# Fitting a minibinder to a cupin surface

A surface that mixes aromatic rings, charged side chains and backbone polar groups poses a double problem: a binder has to cover the nonpolar parts while replacing the hydrogen bonds that the polar parts made with water. The target here, a cupin domain-containing protein from an unclassified Mesorhizobium, presented such a mixture on its strands and loops.

Target sequence: MQIAAINGAAELCIFEQWVGPGTGAPTHAHAVEEVLTVIAGEAEMWIDDRRAVLTAGQSLIIPAHCKHGFRNVGSGTLHIHAVLASPIFEASFDGAAEPVKRWTP

Starting minibinder, 85 residues: GADEEVTLRYRSGGKTVEITVSAKELLDHPEKIADAVRKAAEAKGFKPKHIKLILDDIREGAKLAKKYGNWFLNQLSDKIFDFPP

The two are predicted to dock like this:
């Protein structure tokens, strides 16, 4: 499922990811708040130095500008649902001069 | 990794295009994959502006994955450009 400015959203970006074992999102940050929810599987998630394992039905609030990431620590597919408080996806990576932007009109 | 499969799924006007490819093939030959999706979307009668957005999404996803890792290929692109009829 995908909601963003590209298909008419004015305020929110919502997307999902299906992630194989041992892989995940590298450390990055957003200029806006994000909520990550585990739909299925087991994710190790971190914000700065704090780490937790989340399973189905659990959510994590990631404050704006906080570095975070996750890794599938289960043996099956990790299903993640994400909400950003912006109509576009944007992400900043260490060493990158500009943020990545996706799903703009 | 590179042998991992990626499913590209796009919706427009109550119709769906879905293509499964290897991550390696998408990274190595993004224009070939984009052309396959274009042909499938045209055959299903997607609006030209939606086809352009879909191809841009595929190209950008592949470009980002080359730079930042395959995480950008793992997103399901289940975009709804029009409500179903």
């Amino acid at each position: 499922m995908q909601i963003a400015a590209i298909n008419g959203a004015a305020e929110l970006c919502i997307f999902e990811q299906w992630v194989g074992p041992g892989t995940g999102a590298p450390t990055h940050a957003h200029a806006v708040e994000e909520v990550l929810t585990v739909i299925a599987g087991e994710a190790e998630m971190w914000i700065d130095d704090r780490r937790a394992v989340l399973t189905a039905g659990q959510s994590l609030i990631i404050p704006a500008h906080c570095k975070h990431g996750f890794r599938n620590v289960g043996s099956g597919t990790l299903h993640i649902h994400a909400v950003l408080a912006s109509p576009i996806f944007e992400a900043s990576f260490d060493g990158a001069a500009e943020p990545v932007k996706r799903w703009t009109p | 990794g590179a042998d991992e499969e990626v499913t590209l799924r796009y919706r427009s006007g109550g119709k769906t295009v879905e293509i499964t490819v290897s991550a390696k093939e998408l990274l190595d030959h993004p224009e070939k994959i984009a052309d396959a999706v274009r042909k499938a979307a045209e055959a299903k009668g997607f609006k030209p502006k939606h086809i352009k957005l879909i191809l841009d999404d595929i190209r950008e996803g592949a470009k980002l994955a080359k730079k930042y890792g395959n995480w950008f290929l793992n997103q399901l692109s289940d975009k709804i450009f029009d409500f179903p009829p």

All structures and changes in binding described here were computed, and none was measured. Each step applied one or more mutations to the incumbent, the best binder so far, and was judged against it.

## The third helix and the N-terminal loop

Step 1 combined L53T, D57R and Y68H in the binder's third helix. Leu53 had rested against target Ile6, Asp57 had formed a salt bridge with target Arg102 and a hydrogen bond with Trp103, and Tyr68 had covered target Phe93 and Val100. The trio was predicted to destabilize the complex greatly and was dropped. No reliable binding geometry emerged. Placing one arginine opposite another may have caused repulsion, but the mutations were not separated.

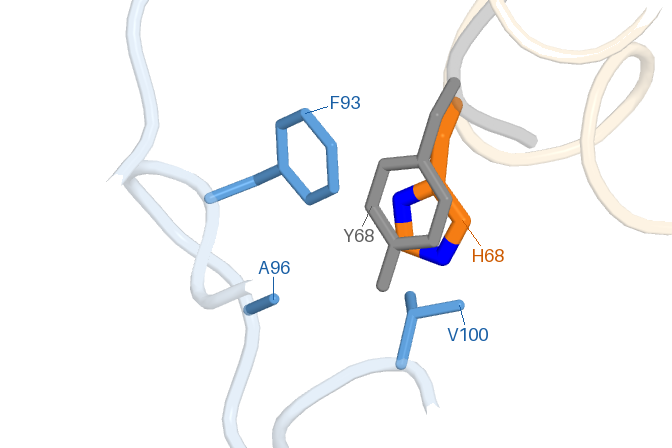
Y68H beside target Phe93, Ala96 and Val100, with the old side chain gray, the new one orange and target residues blue. Each close-up shows one of several predicted models, with close polar atoms joined by dashes; the text counts only contacts that most of the models share.

Step 2 made E4W at a loop position that had no lasting contact with the target. Predicted stability was essentially unchanged, and the incumbent stayed. The tryptophan reached target Gly20, but a glycine probably offered the large ring little surface to bury.

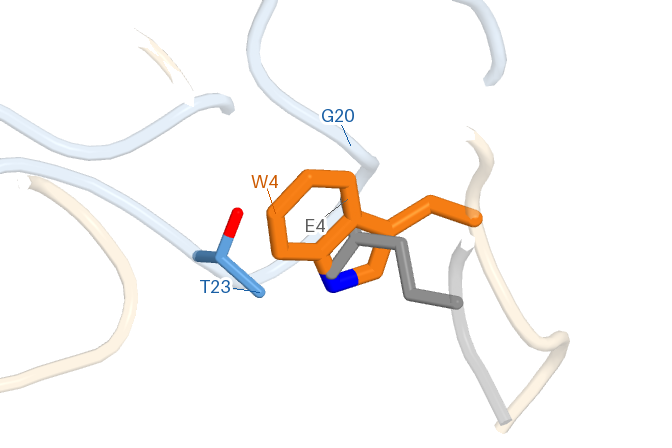
E4W with target Gly20 and Thr23.

In step 3, Y68F removed the hydroxyl from the ring lying against target Phe93 and Val100. This was predicted neither to stabilize nor to destabilize the complex, so tyrosine remained. Phenylalanine kept those partners and added target Ala96, suggesting that the ring alone sufficed in this design.

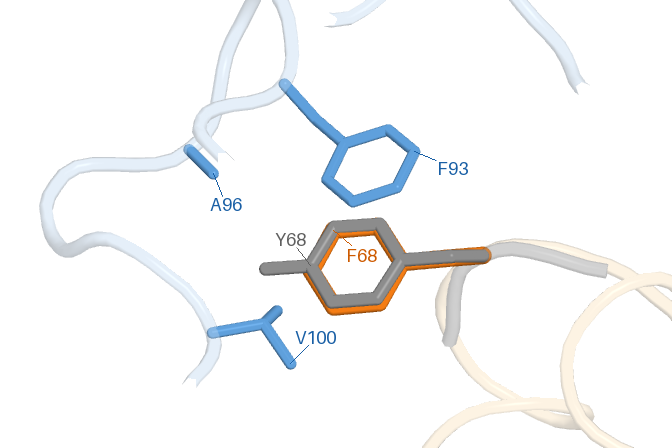
Y68F with target Phe93, Ala96 and Val100.

Step 4, D57E, lengthened the acid that paired with target Arg102 and hydrogen-bonded to Trp103. A large stabilization was predicted, and this design became the incumbent. Glu57 preserved the salt bridge and the bond to Trp103, though a backbone hydrogen bond with Arg102 disappeared. Elsewhere, binder Lys79 gained a hydrogen bond to the backbone of target Glu16. The extra methylene plausibly let the charges meet while the rest of the binder settled more comfortably.

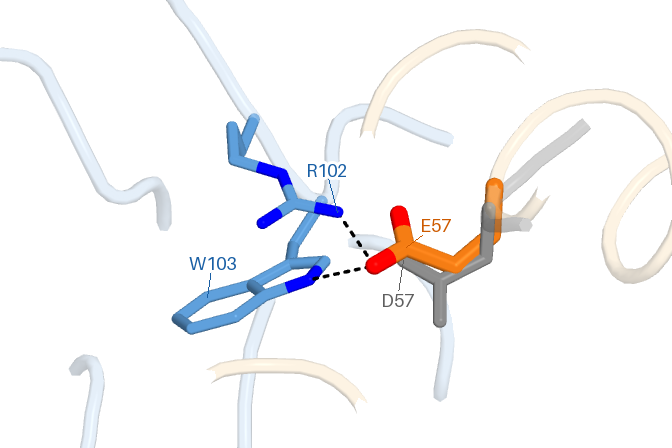
D57E with target Arg102 and Trp103.

## The fourth helix and the C-terminal tail

Step 5 brought together W71Y, F72G and S77F. Binder Trp71 had hydrogen-bonded to target Gln17 and nestled among Gly24, Ala25, Pro26, His28 and Phe89. Binder Phe72 had pressed against target Phe89, Phe93, Val100 and Arg102, while binder Ser77 only grazed target Trp18. The combination was predicted to destabilize the complex severely and was discarded. The binder could not be placed with confidence. Glycine was a reasonable suspect, since it removes a ring and favors helices poorly, but this step could not assign blame.

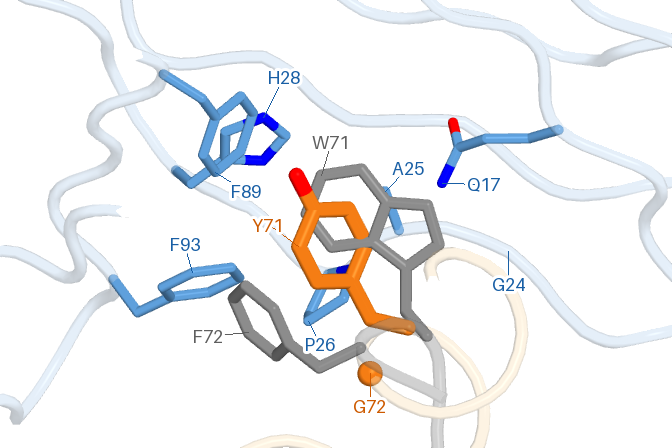
W71Y and F72G with target Gln17, Pro26, His28, Phe89 and Phe93.

Step 6 introduced P84S near the binder's C terminus, where the proline lay against target Asn7. The prediction was a much less stable complex, and proline was retained. Serine found no persistent partner, and binder Lys79 lost its hold on target Gln2. Proline's constrained backbone may have kept the tail in position.

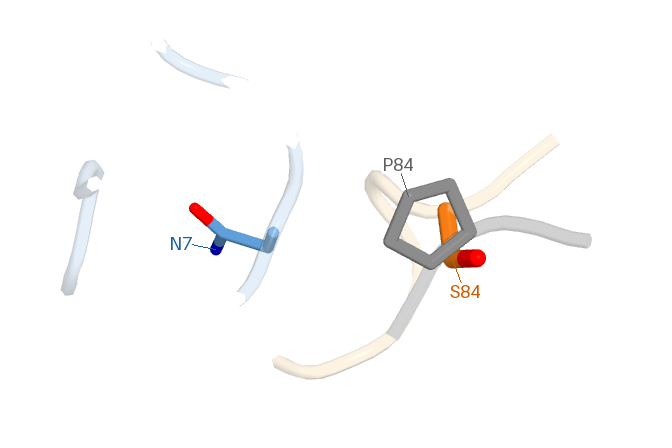
P84S with target Asn7.

In step 7, L76K replaced a leucine that only brushed target Arg102. It was predicted to destabilize the complex strongly and was set aside. The lysine met target Trp18, but binder Asp78 lost that contact, and binder Lys79 lost its hydrogen bonds to target Gln2 and Glu16. A positive charge near the target's arginine may have displaced this segment.

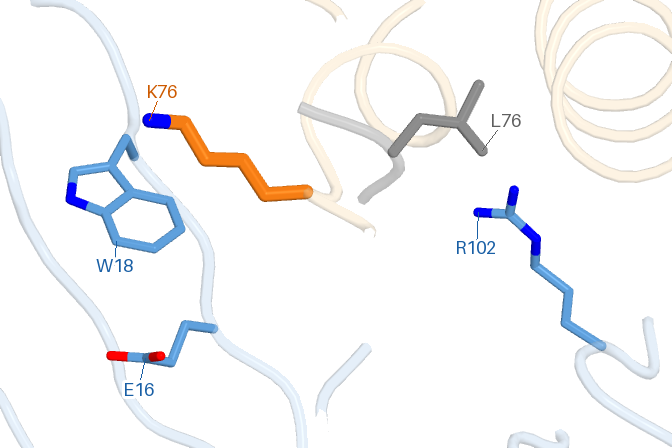
L76K with target Glu16, Trp18 and Arg102.

Step 8 tried F81H in the binder's third strand, where phenylalanine leaned on target Gln2 and Trp103. Destabilization was predicted, and the incumbent stood. Histidine held no steady contact, and a new salt bridge between binder Lys79 and target Glu16 did not compensate. The smaller, more polar ring was probably a poorer partner for the tryptophan.

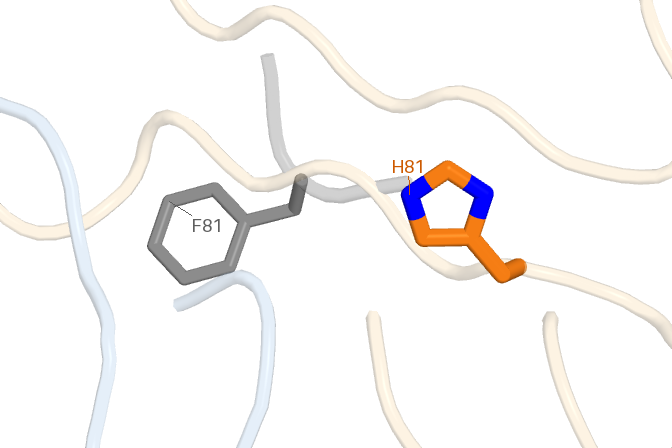
F81H with the old binder overlaid on the new pose and no target residue near enough to draw.

Step 9 made W71Y alone, at the ring that hydrogen-bonded to target Gln17 and sat between Phe89 and the loop around Pro26. The mutation was predicted to stabilize the complex and joined D57E in the incumbent. Tyr71 gave up target Gly24, His28 and the hydrogen bonding to Gln17, but kept its other neighbors and reached target Phe70 and Phe93. Binder Asn70 also gained a hydrogen bond to target Thr23. The smaller ring apparently fitted the target's phenylalanines better. In hindsight, step 5's difficulty more likely involved F72G or S77F.

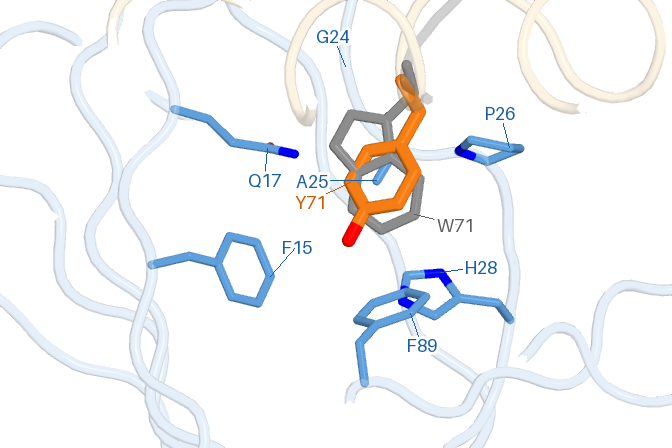
W71Y with target Phe15, Gln17, Ala25, Pro26, His28 and Phe89.

Step 10, I80F, enlarged a loop residue that made only glancing contact with target Gln2. A large destabilization was predicted, so isoleucine stayed. The new ring merely skimmed target Asn7, while binder Tyr71 lost target Phe70 and binder Asn70 lost its bond to target Thr23. The added bulk may have shifted the binder as a whole.

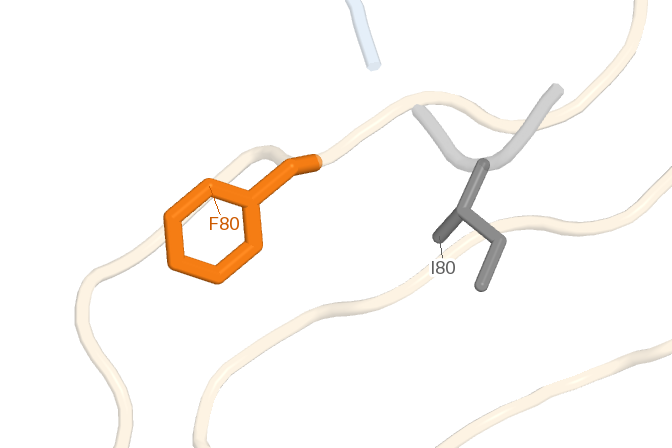
I80F with the old binder overlaid on the new pose and no target residue within drawing range.

Step 11 replaced the same isoleucine beside target Gln2 with an amide, I80N. This too was predicted to destabilize the complex greatly and was not kept. Asparagine had no lasting partner, and the same links to target Phe70 and Thr23 vanished. Since aromatic and polar replacements behaved alike, isoleucine's branched shape may have organized the loop.

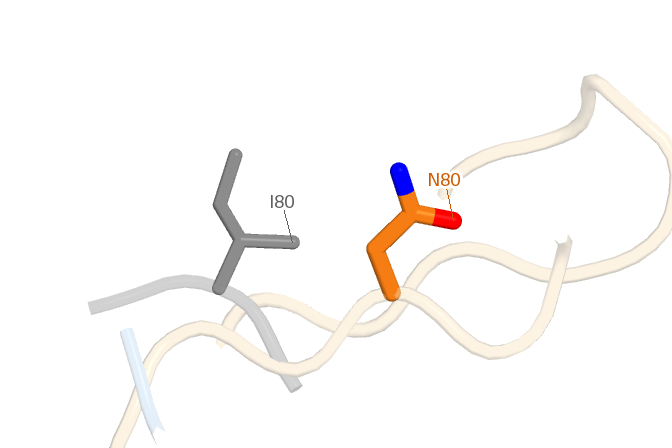
I80N with the old binder superposed on the new pose and no target residue close enough to show.

Step 12 combined F72I, D78N and F81I. Phe72 had contacted target Phe89, Phe93, Val100 and Arg102; Asp78, target Trp18; and Phe81, target Gln2 and Trp103. The complex was predicted to be about as stable as before, and none was adopted. Ile72 only grazed target Phe93 and Val100, Asn78 stayed on target Trp18, and Ile81 lay against target Gln2, Ile6 and Asn7. Gains elsewhere may have offset the thinner packing at position 72.

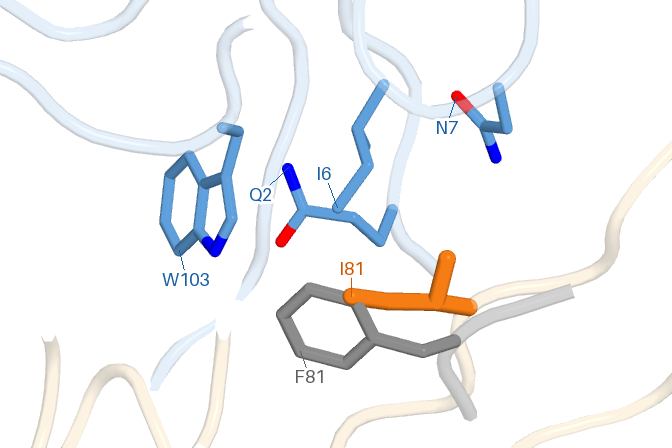
F81I with target Gln2, Ile6, Asn7 and Trp103.

## Around the helix junction and along the tail

Step 13 made T7R, N70D and D78N. Binder Thr7 had no regular target partner, binder Asn70 had hydrogen-bonded to target Thr23, and binder Asp78 had rested on target Trp18. Together the mutations were predicted to stabilize the complex, and all were carried forward. On the binder, Arg7 still made no steady contact, Asp70 only brushed target Thr23, and Asn78 remained on target Trp18. These contacts did not explain the gain, and no single mutation could be credited.

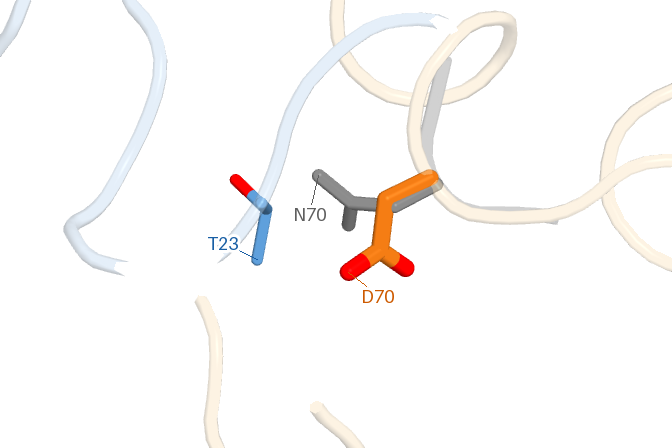
N70D with target Thr23.

Step 14 applied Y68F to this incumbent, whose tyrosine still covered target Phe93 and Val100. Here it was predicted to destabilize the complex sharply and was rejected. Phenylalanine again added target Ala96, but binder Tyr71 slipped off target Pro26. Because the local contacts matched those of the neutral step 3, the cost probably depended on the mutations acquired since then.

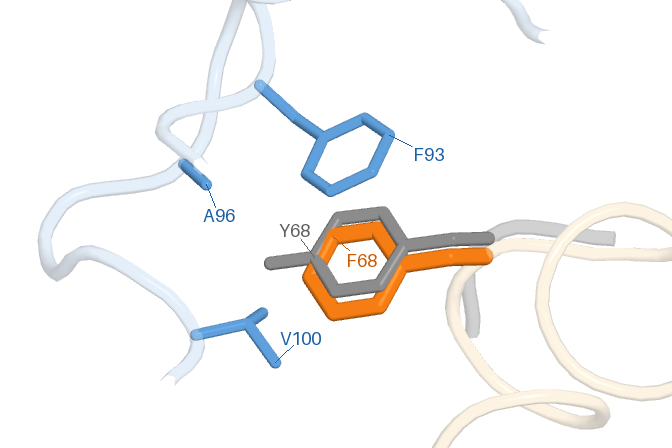
Y68F alongside target Phe93, Ala96 and Val100.

In step 15, F81W enlarged the ring that now touched target Gln2, Ile6 and Trp103. The predicted effect was destabilizing, and phenylalanine stayed. Tryptophan reached the same partners, so the contacts gave no clear reason, although its bulk may have fitted less easily.

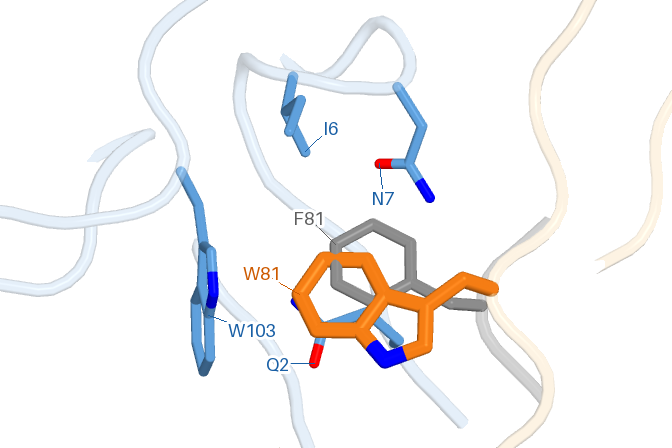
F81W with target Gln2, Ile6, Asn7 and Trp103.

Step 16 joined L64Q, D70E and I80H. Leu64 had lain against target Val100 and Arg102, while Asp70 and Ile80 had lightly touched target Thr23 and Gln2, respectively. The set was predicted to destabilize the complex heavily and was dropped. No dependable bound structure was obtained. A polar amide facing valine and the loss of binder Ile80 were plausible causes that could not be disentangled.

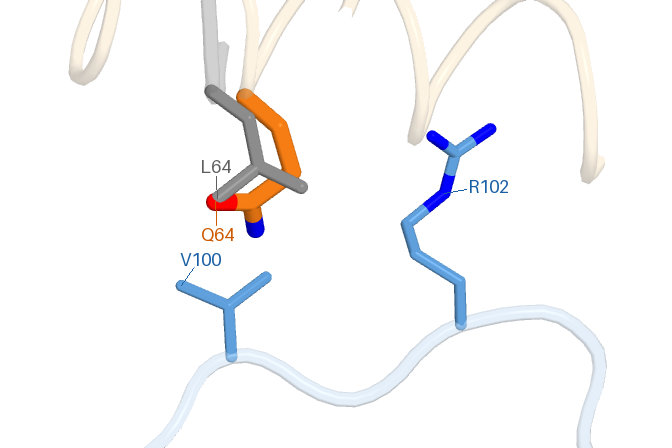
L64Q with target Val100 and Arg102.

Step 17, N78H, exchanged the amide resting on target Trp18 for an imidazole. A large destabilization was predicted, and asparagine was kept. Histidine still lay against that tryptophan, so the contacts left the loss unexplained.

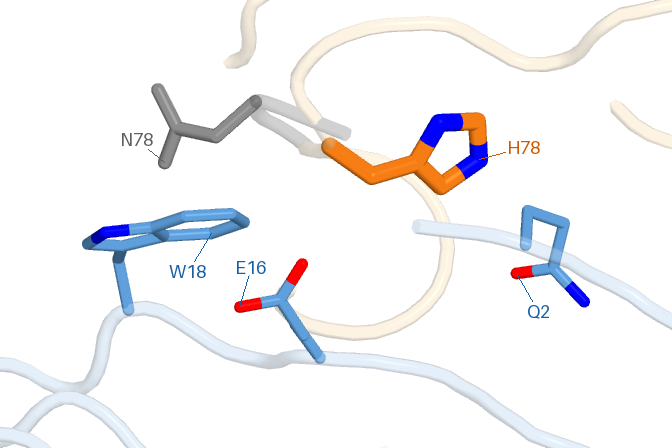
N78H with target Gln2, Glu16 and Trp18.

## The whole interface

The best design came from step 13 and carried T7R, D57E, N70D, W71Y and D78N. Relative to the start, these mutations were predicted to stabilize the complex greatly, and the interface was modelled with confidence.

Final sequence: GADEEVRLRYRSGGKTVEITVSAKELLDHPEKIADAVRKAAEAKGFKPKHIKLILDEIREGAKLAKKYGDYFLNQLSNKIFDFPP

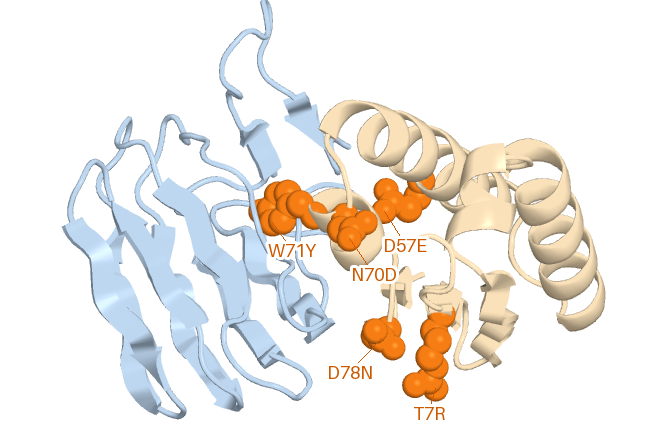
The final complex, with the target pale blue, the binder pale orange and side chains that differ from the start as orange spheres.

The predictions favored a binder that surrounded target Arg102 with both polar and nonpolar partners. Glutamate at binder position 57, preferred to aspartate, supplied the salt bridge and a hydrogen bond to target Trp103, and binder Gln75 also hydrogen-bonded to the arginine. Binder Leu64, Tyr68 and Phe72 together covered the target patch around Phe93 and Val100. At position 71, tyrosine was preferred to tryptophan and reached target Phe70, Phe89 and Phe93.

Along the binder's tail, the predictions favored isoleucine at 80, a medium-sized hydrophobic side chain such as phenylalanine at 81, and proline at 84 against target Asn7. Position 78 accepted aspartate or asparagine against target Trp18.

They disfavored lysine at 76, histidine at 78 or 81, tryptophan at 81, serine at 84 and, in the final background, loss of the hydroxyl at 68. Arginine at 57, glutamine at 64 and glycine at 72 were suspect but appeared only in combinations. Binder Leu76 and Ile80 hardly met the target when they were mutated, yet every replacement tried was predicted to be costly, so sparse contact did not mark a position as free to change.